The binder, a 69-residue minibinder with three helices, covers a mostly helical surface of phytanoyl-CoA dioxygenase from a Euryarchaeota archaeon. Every effect on binding described here comes from calculation rather than experiment, and the structures are computed too.

Target: MNYDIENFNELGYVIVTDFMSKEEHFNINQECHIQTALATSLKENKNGWVMNSPNNPCKLDGAFKSNDTFRGVASNPTLKSIAKKLLGKKDIDTYISKFFPMVPKEGFSVDWHQDNYYIGADSSKLISCDFFVNGATKENGCLRIIPESHRNIHDHEKESHGFFRWMNVNETHPSIIDIEMEQPFAVFFDVNLVHGCYRNTSEASYRYSIAWEYIDRKYIPKTHNGHQSQDRLRVQ

Starting binder: MTEKDKLREALSRIAVSALIKVKEKGLLSEEEKEKKVEKYKEMKEETEKEDGDPIAIRLLEKLIRVLER

This is the structural model for those sequences.
């Protein structure tokens, strides 16, 4: 396993590689194929699936509640250990979970945003984690981040499909990093970190990712409506 | 056949192959197989009642067959 958490507070993120066995990865990857294939049968939002258009799945909300294989990713010993270290807590839950199939040609970009704009939490009590099942490239929709952007929350505009967008990111900002890697990897990032992803323009590449927050078990965030997430689950 | 249908057909073949491989590696308990079969049959019945999408039905039939064999 490879990771360097020493600079997390300064940079707002850490990349983790080589943490998953071949058997664990195989099982997750095959479930991604199956779930994506099934979701292409949908013409509209249904069963937790948000659709870009008929037969084009965008994301599966509540992914850990509806799928035990996806949920199992958050219990990976390395990811769990890192989350506990970054939060400074022994007892952790997952808060919100999503699966993104990012299908060839039809996987849409996610605009620049901060997860905590929507969550409205004490950022010391949550940390975001995105797992890229088979890596990612610019062509197939890799993650984009602005290091050190986690110090402030900006105003966002609500978008369709449950996304939010920060309106003032300059696409030529010199600090933008595209996180490209041809192997499975995870990114932990501060829930205030500004991030997004490219669209998938590749002919045949699926850029599967699973995204969630780890949260201090004792902490109850107040959302815009005063309710905590219905997707919250104990890390096993 | 549309470009979207071609993509769906290709992904359906990948999904069926994926389930065969998971089964061959012994990664599914009998309980897990039963739950998946029950869910896929439920989805197939719902699809038949709604739009009868032949790509979806064919995929579900193949997935069920893999698990029942």
């Amino acid at each position: 396993m490879n990771y360097d958490i020493e600079n997390f507070n300064e940079l707002g993120y850490v990349i983790v590689t080589d943490f998953m066995s071949k058997e664990e990865h195989f099982n997750i990857n095959q479930e991604c194929h199956i779930q994506t294939a099934l979701a292409t049968s949908l013409k509209e939002n249904k069963n937790g699936w948000v659709m870009n258009s008929p037969n084009n799945p965008c994301k599966l909300d509540g992914a850990f509640k509806s799928n035990d294989t996806f949920r199992g990713v958050a219990s990976n010993p390395t990811l769990k250990s890192i989350a506990k270290k970054l939060l400074g807590k022994k007892d952790i839950d997952t808060y919100i979970s999503k699966f993104f199939p990012m299908v060839p040609k039809e996987g849409f970009s996610v605009d620049w945003h901060q997860d905590n704009y929507y969550i409205g939490a004490d950022s010391s009590k949550l940390i975001s984690c995105d797992f890229f099942v088979n890596g990612a490239t610019k062509e197939n929709g890799c993650l984009r981040i602005i290091p050190e952007s986690h110090r402030n929350i900006h105003d966002h505009e609500k978008e369709s499909h449950g996304f939010f967008r920060w309106m003032n990111v300059n696409e030529t900002h010199p600090s933008i990093i595209d996180i490209e890697m041809e192997q499975p990897f995870a990114v932990f990032f501060d829930v205030n970190l500004v991030h997004g992803c490219y669209r998938n323009t590749s002919e045949a590449s699926y850029r599967y990712s699973i995204a969630w927050e780890y949260i201090d078990r004792k902490y109850i965030p107040k959302t815009h409506n005063g309710h905590q997430s219905q997707d919250r689950l104990r890390v096993q | 056949m549309t470009e979207k249908d071609k993509l769906r057909e290709a992904l359906s073949r990948i999904a069926v192959s994926a389930l065969i491989k998971v089964k061959e590696k012994g990664l599914l308990s009998e309980e897990e197989k039963e739950k998946k079969v029950e869910k896929y049959k439920e989805m197939k019945e719902e699809t038949e009642k709604e739009d009868g999408d032949p790509i979806a039905i064919r995929l579900l039939e193949k997935l069920i067959r893999v698990l029942e064999r």

The target offers a nonpolar patch at Ile34, Ala37 and Leu38, with the rings of Phe26, His33 and Tyr206 nearby and charged residues such as Glu31, Lys43 and Lys46 around it. Mutations are always in the binder, and each mutant is built on and compared with the running best, initially the starting design.

Problem: Predict the outcome of Leu11Arg with Ala18Arg on complex formation.

Solution: Complex formation is predicted to be strongly disfavoured. In helix 1, Leu11 lies against the target's Thr36, Ala37 and Tyr206, and Ala18 against its Gln30. The mutant cannot be placed reliably on the target. Long, charged side chains probably fit these sites poorly, though either could be responsible.

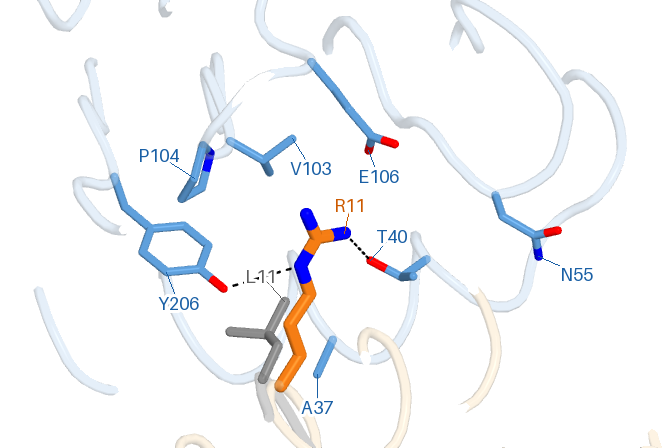
Leu11Arg near the target's Ala37, Thr40 and Tyr206, with the old side chain gray, the new one orange and target residues blue. Throughout, dashed lines are the polar contacts of just the one model drawn; the text goes by what most predictions agree on, which may be fewer bonds.

Problem: Is Ala10Ile with Val22Ala a gain-of-affinity change?

Solution: Yes, predicted affinity improves, and this mutant becomes the running best. Both sites are in helix 1. Position 10 makes no lasting target contact with either side chain, while position 22 trades valine's packing on the target's Gln30 for a light touch on its Phe26. These contacts do not explain the gain, and neither mutation can claim it alone.

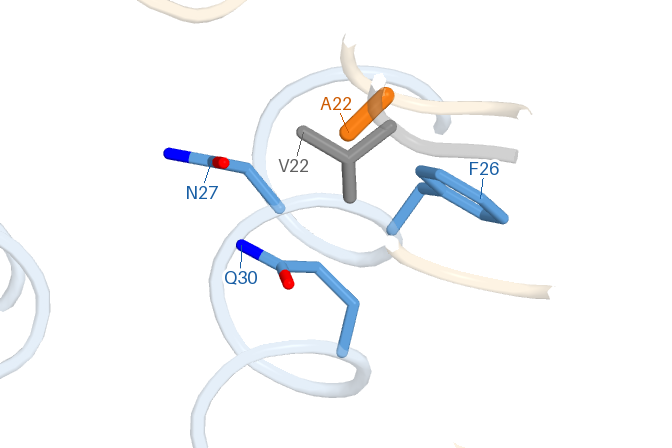
Val22Ala beside the target's Phe26, Asn27 and Gln30.

Problem: Tighter or looser binding after Lys36Pro with Glu50Asn?

Solution: Looser, the model predicts. Helix 2 gives up two salt bridges, from Lys36 to the target's Glu31 and from Glu50 to the target's Lys46, and neither replacement finds a steady partner. Lost charge pairing is a plausible cause, and proline may also disturb the helix.

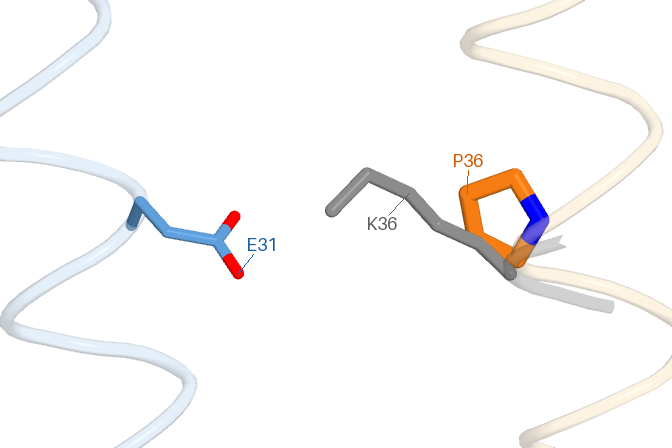
Lys36Pro and the target's Glu31.

Problem: A colleague thinks the Leu11Asn, Glu46Leu mutant binds more poorly than the running best. Do you agree?

Solution: Yes, predicted binding is much weaker. Asn11 still meets the target's Ala37 and Tyr206, even hydrogen bonding to the tyrosine, but loses leucine's contacts with His33 and Thr36. In helix 2, Leu46 cannot keep glutamate's salt bridge to the target's Lys46. One new hydrogen bond apparently does not make up for the combined losses.

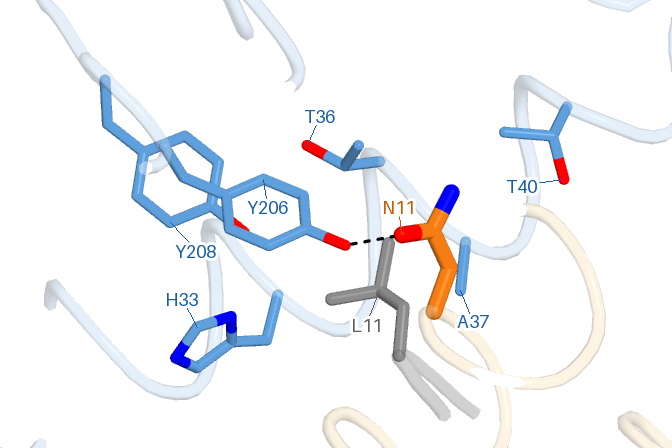
Leu11Asn among the target's His33, Thr36, Ala37 and Tyr206.

Problem: What do Tyr40Phe and Leu59Ile together do to complex formation?

Solution: It is predicted to be far less favourable. Tyr40 in helix 2 covers the target's Ile34 and Leu38, whereas phenylalanine keeps only Ile34. Leu59 in helix 3 rests on the target's Ala37 and Leu38, which isoleucine merely grazes. The binder's Leu11 also leaves the target's His33. This patch seems to demand the right shape as well as hydrophobicity.

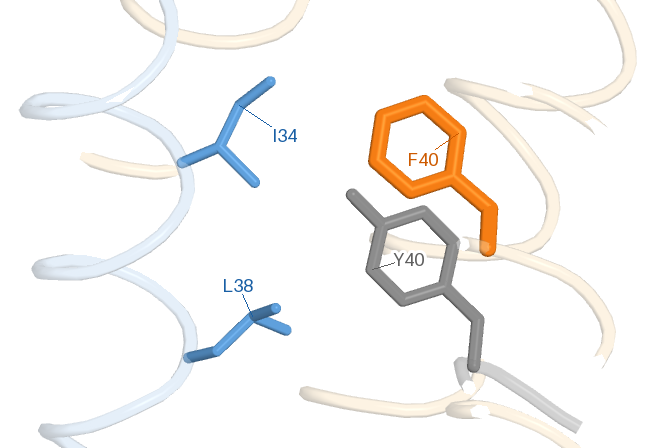
Tyr40Phe with the target's Ile34 and Leu38.

Problem: Does Ile14Leu raise affinity?

Solution: No, it lowers predicted affinity. Either side chain at this helix 1 site sits against the target's His33, but the binder's Leu63 loses contact with the target's Ile34. Moving the branch point of the side chain may subtly shift how the helices settle.

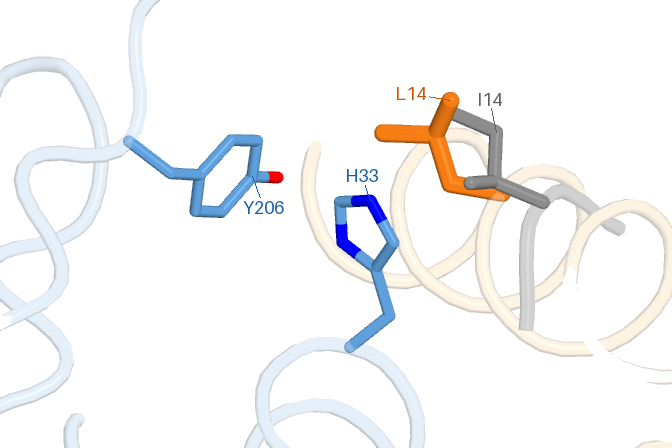
Ile14Leu near the target's His33 and Tyr206.

Problem: Is binding tighter or looser with Arg8Lys and Leu63Met?

Solution: Much looser, by prediction. Arg8 in helix 1 leans on the target's Thr40 and hydrogen bonds to both its side chain and backbone, while Leu63 in helix 3 touches the target's Ile34. The mutant has no dependable modelled position. Lysine keeps the charge but lacks arginine's spread of hydrogen bond donors, which may matter, although the flexible methionine could contribute too.

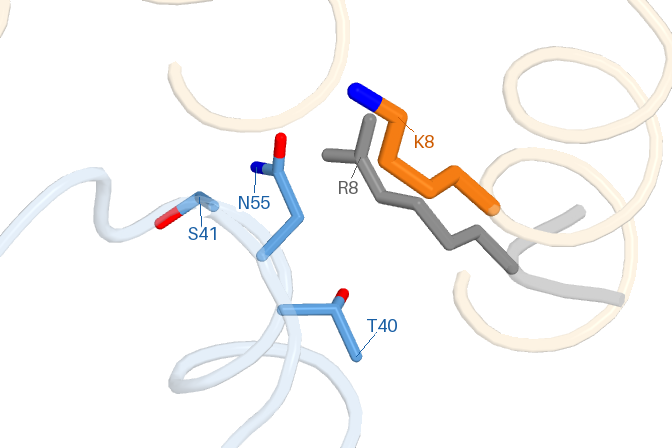
Arg8Lys by the target's Thr40, Ser41 and Asn55.

Problem: Is my colleague right that the Leu7Ala mutant binds more poorly than the running best?

Solution: No, it is predicted to bind more strongly, and it becomes the running best. Leu7 in helix 1 only brushes the target's Glu203 and Tyr206, and alanine brushes just Tyr206. The binder's Lys4 also loses a hydrogen bond to the backbone of the target's Pro54. The contacts leave the gain unexplained, though alanine may help by favouring a helix.

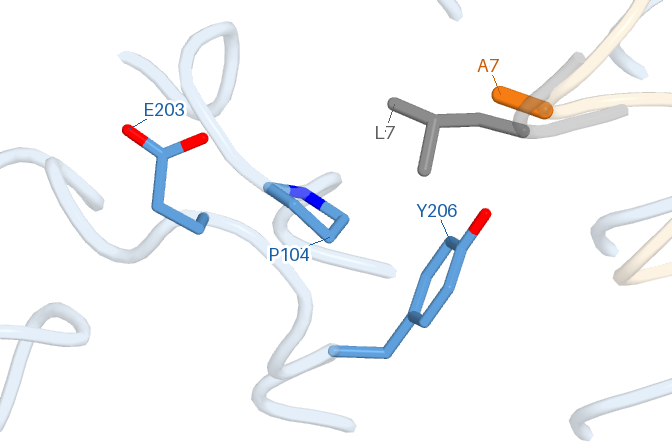
Leu7Ala near the target's Pro104, Glu203 and Tyr206.

Problem: Predict how Leu60Phe affects complex formation.

Solution: The complex is predicted to be disfavoured. In helix 3, phenylalanine keeps leucine's contact with the target's Leu38 and also reaches Ser41. Elsewhere, however, the binder's Ala15, Ala22 and Lys35 part from the target's His33, Phe26 and Asp68 respectively, and its Arg8 nears the like charge of the target's Lys43. The larger ring probably nudges the binder out of place.

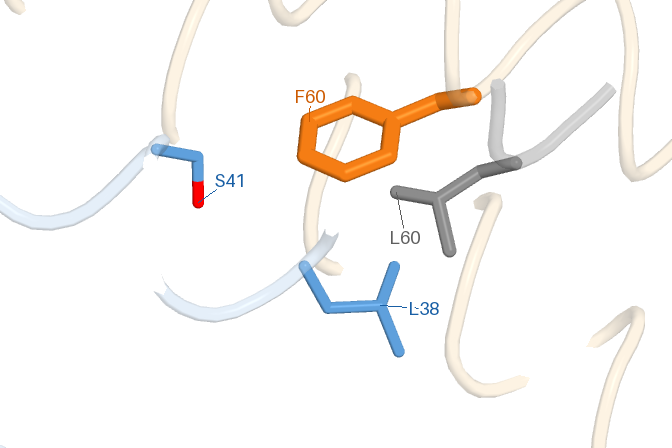
Leu60Phe with the target's Leu38 and Ser41.

Problem: Is there a gain of affinity from Ala18Glu with Leu27Gln?

Solution: No, predicted affinity falls sharply. Glu18 keeps alanine's contact with the target's Gln30, adds a hydrogen bond there involving backbone, and reaches Phe26. In the loop after helix 1, Gln27 retains leucine's contact with the target's Glu23 but loses Asn27. The binder's Arg8 also loses its hydrogen bonds to the target's Thr40, and its Leu19 leaves Ile34, suggesting that the pair displaces helix 1.

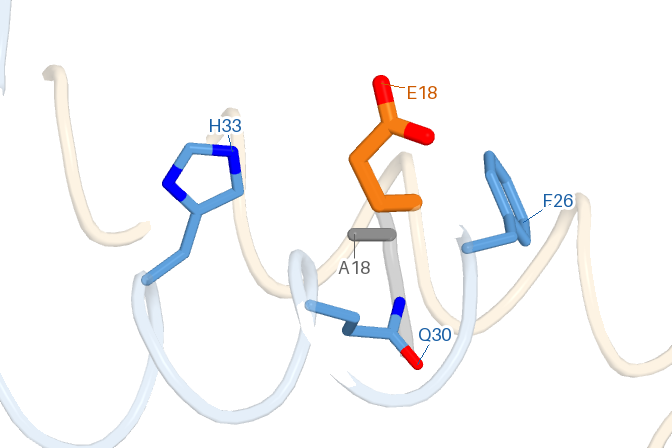
Ala18Glu beside the target's Phe26, Gln30 and His33.

Problem: Do Arg8Gln and Lys35Arg tighten or loosen binding?

Solution: They are predicted to loosen it greatly. Gln8 still touches the target's Thr40, but without arginine's hydrogen bonds. In helix 2, Arg35 scarcely reaches the target's Asp68, with which lysine forms a salt bridge. The bridge from the binder's Glu46 to the target's Lys46 goes too. Both mutants lacking Arg8 fare badly, which suggests it matters, though each carries a second mutation.

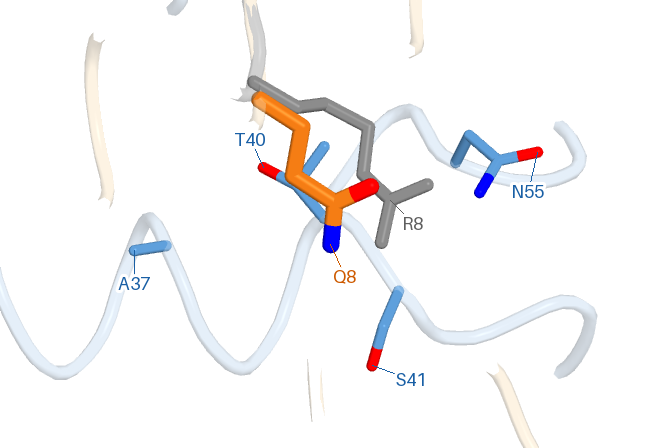
Arg8Gln among the target's Ala37, Thr40, Ser41 and Asn55.

Problem: My colleague expects Glu46Arg to bind more poorly than the running best. What is your opinion?

Solution: The prediction sides with your colleague, by a wide margin. The binder's Glu46 pairs with the target's Lys46, whereas arginine brings a like charge and only skims the target's Asn47. The binder's Leu19 and Lys25 also leave the target's Ile34 and Phe26. This single mutation, consistent with the earlier mutant containing Leu46, argues for an acid here.

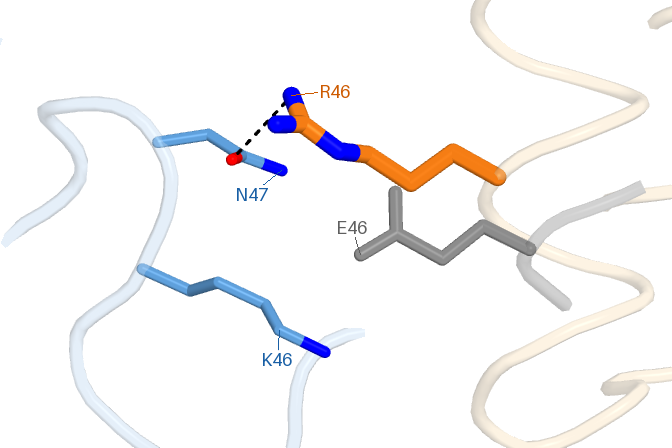
Glu46Arg with the target's Lys46 and Asn47.

Problem: What outcome do you predict for complex formation with Met43Leu?

Solution: It is predicted to be essentially unaffected, so the running best stands. Met43 in helix 2 rests on the target's Leu38, while the shorter leucine lightly touches Leu38 and Asn47. The binder's Lys25 also leaves the target's Phe26. Neither contact appears decisive.

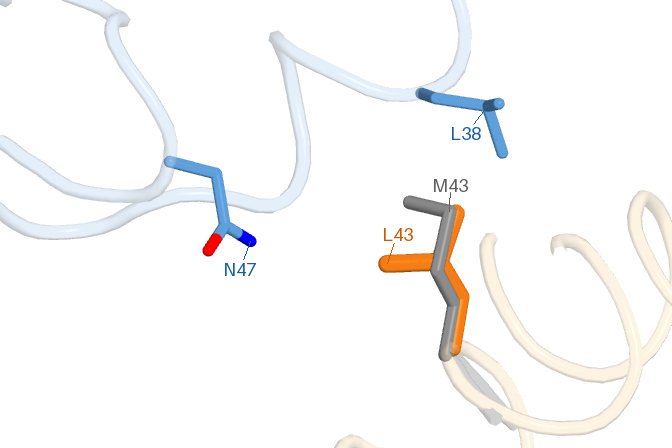
Met43Leu near the target's Leu38 and Asn47.

Problem: Is Leu19Tyr a gain-of-affinity substitution?

Solution: No, it greatly reduces predicted affinity. Leu19 in helix 1 fits against the target's Ile34, and with tyrosine the model finds no trustworthy arrangement of the complex. The bulky ring and its hydroxyl probably have no room there.

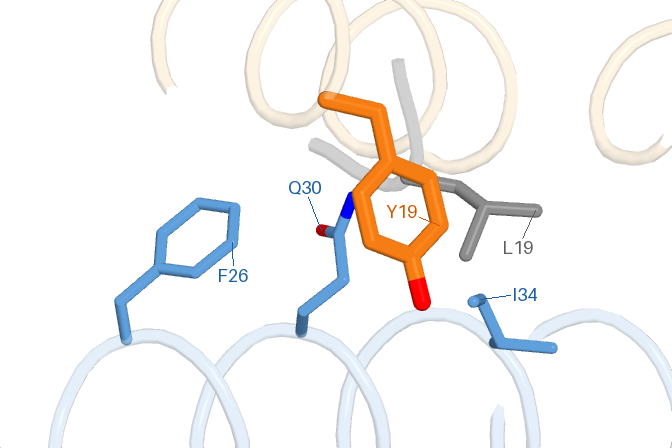
Leu19Tyr by the target's Phe26, Gln30 and Ile34.

Problem: Tighter or looser after Ala22Leu?

Solution: Neither, really, in the prediction, so alanine stays. In the running best, Ala22 touches the target's Phe26 and Gln30, and leucine adds Asn27. Meanwhile the binder's Ala15 and Leu63 lose the target's His33 and Ile34. Gains and losses may cancel, and small size is apparently not required at position 22.

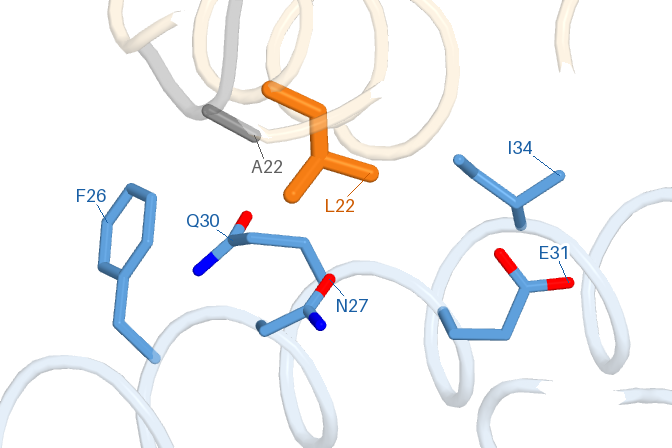
Ala22Leu among the target's Phe26, Asn27 and Gln30.

The best design overall carries Leu7Ala, Ala10Ile and Val22Ala. It is predicted to bind better than the starting design, with a confidently modelled interface.

Final binder: MTEKDKAREILSRIAVSALIKAKEKGLLSEEEKEKKVEKYKEMKEETEKEDGDPIAIRLLEKLIRVLER

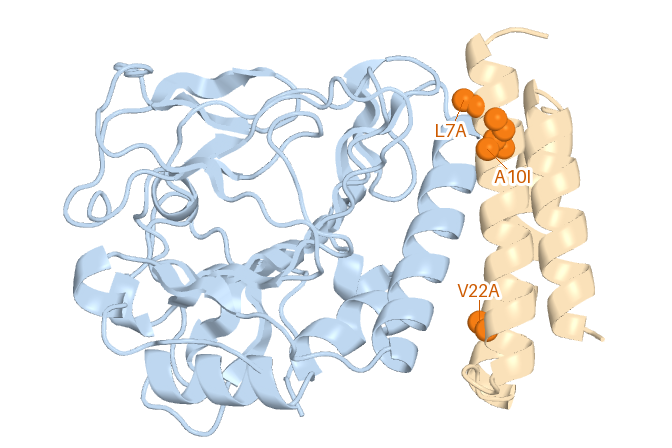
The whole final complex, with the target pale blue, the binder pale orange and the side chains that differ from the start as orange spheres.

What, then, does this target want? The predictions favour closely fitting, largely nonpolar side chains over its Ile34, Ala37 and Leu38, supplied by the binder's Leu11, Leu19, Tyr40, Leu59, Leu60 and Leu63, with the binder's Ile14 against the target's His33. Around that core they favour an arginine at binder position 8 to hydrogen bond with the target's Thr40, and an acid at binder position 46 facing the target's Lys46. The binder's Lys35, Lys36 and Glu50 also supply complementary charges.

The evidence is firmest at binder positions 14, 19, 46 and 60, each mutated alone. Alanine is favoured over leucine at 7, and positions 22 and 43 tolerate leucine. The predictions warn against aromatic rings at 19 and 60, a positive charge at 46 and, less certainly, polar side chains at 11 or long charged ones at 18. Even a swap as mild as isoleucine to leucine can cost predicted affinity on this surface.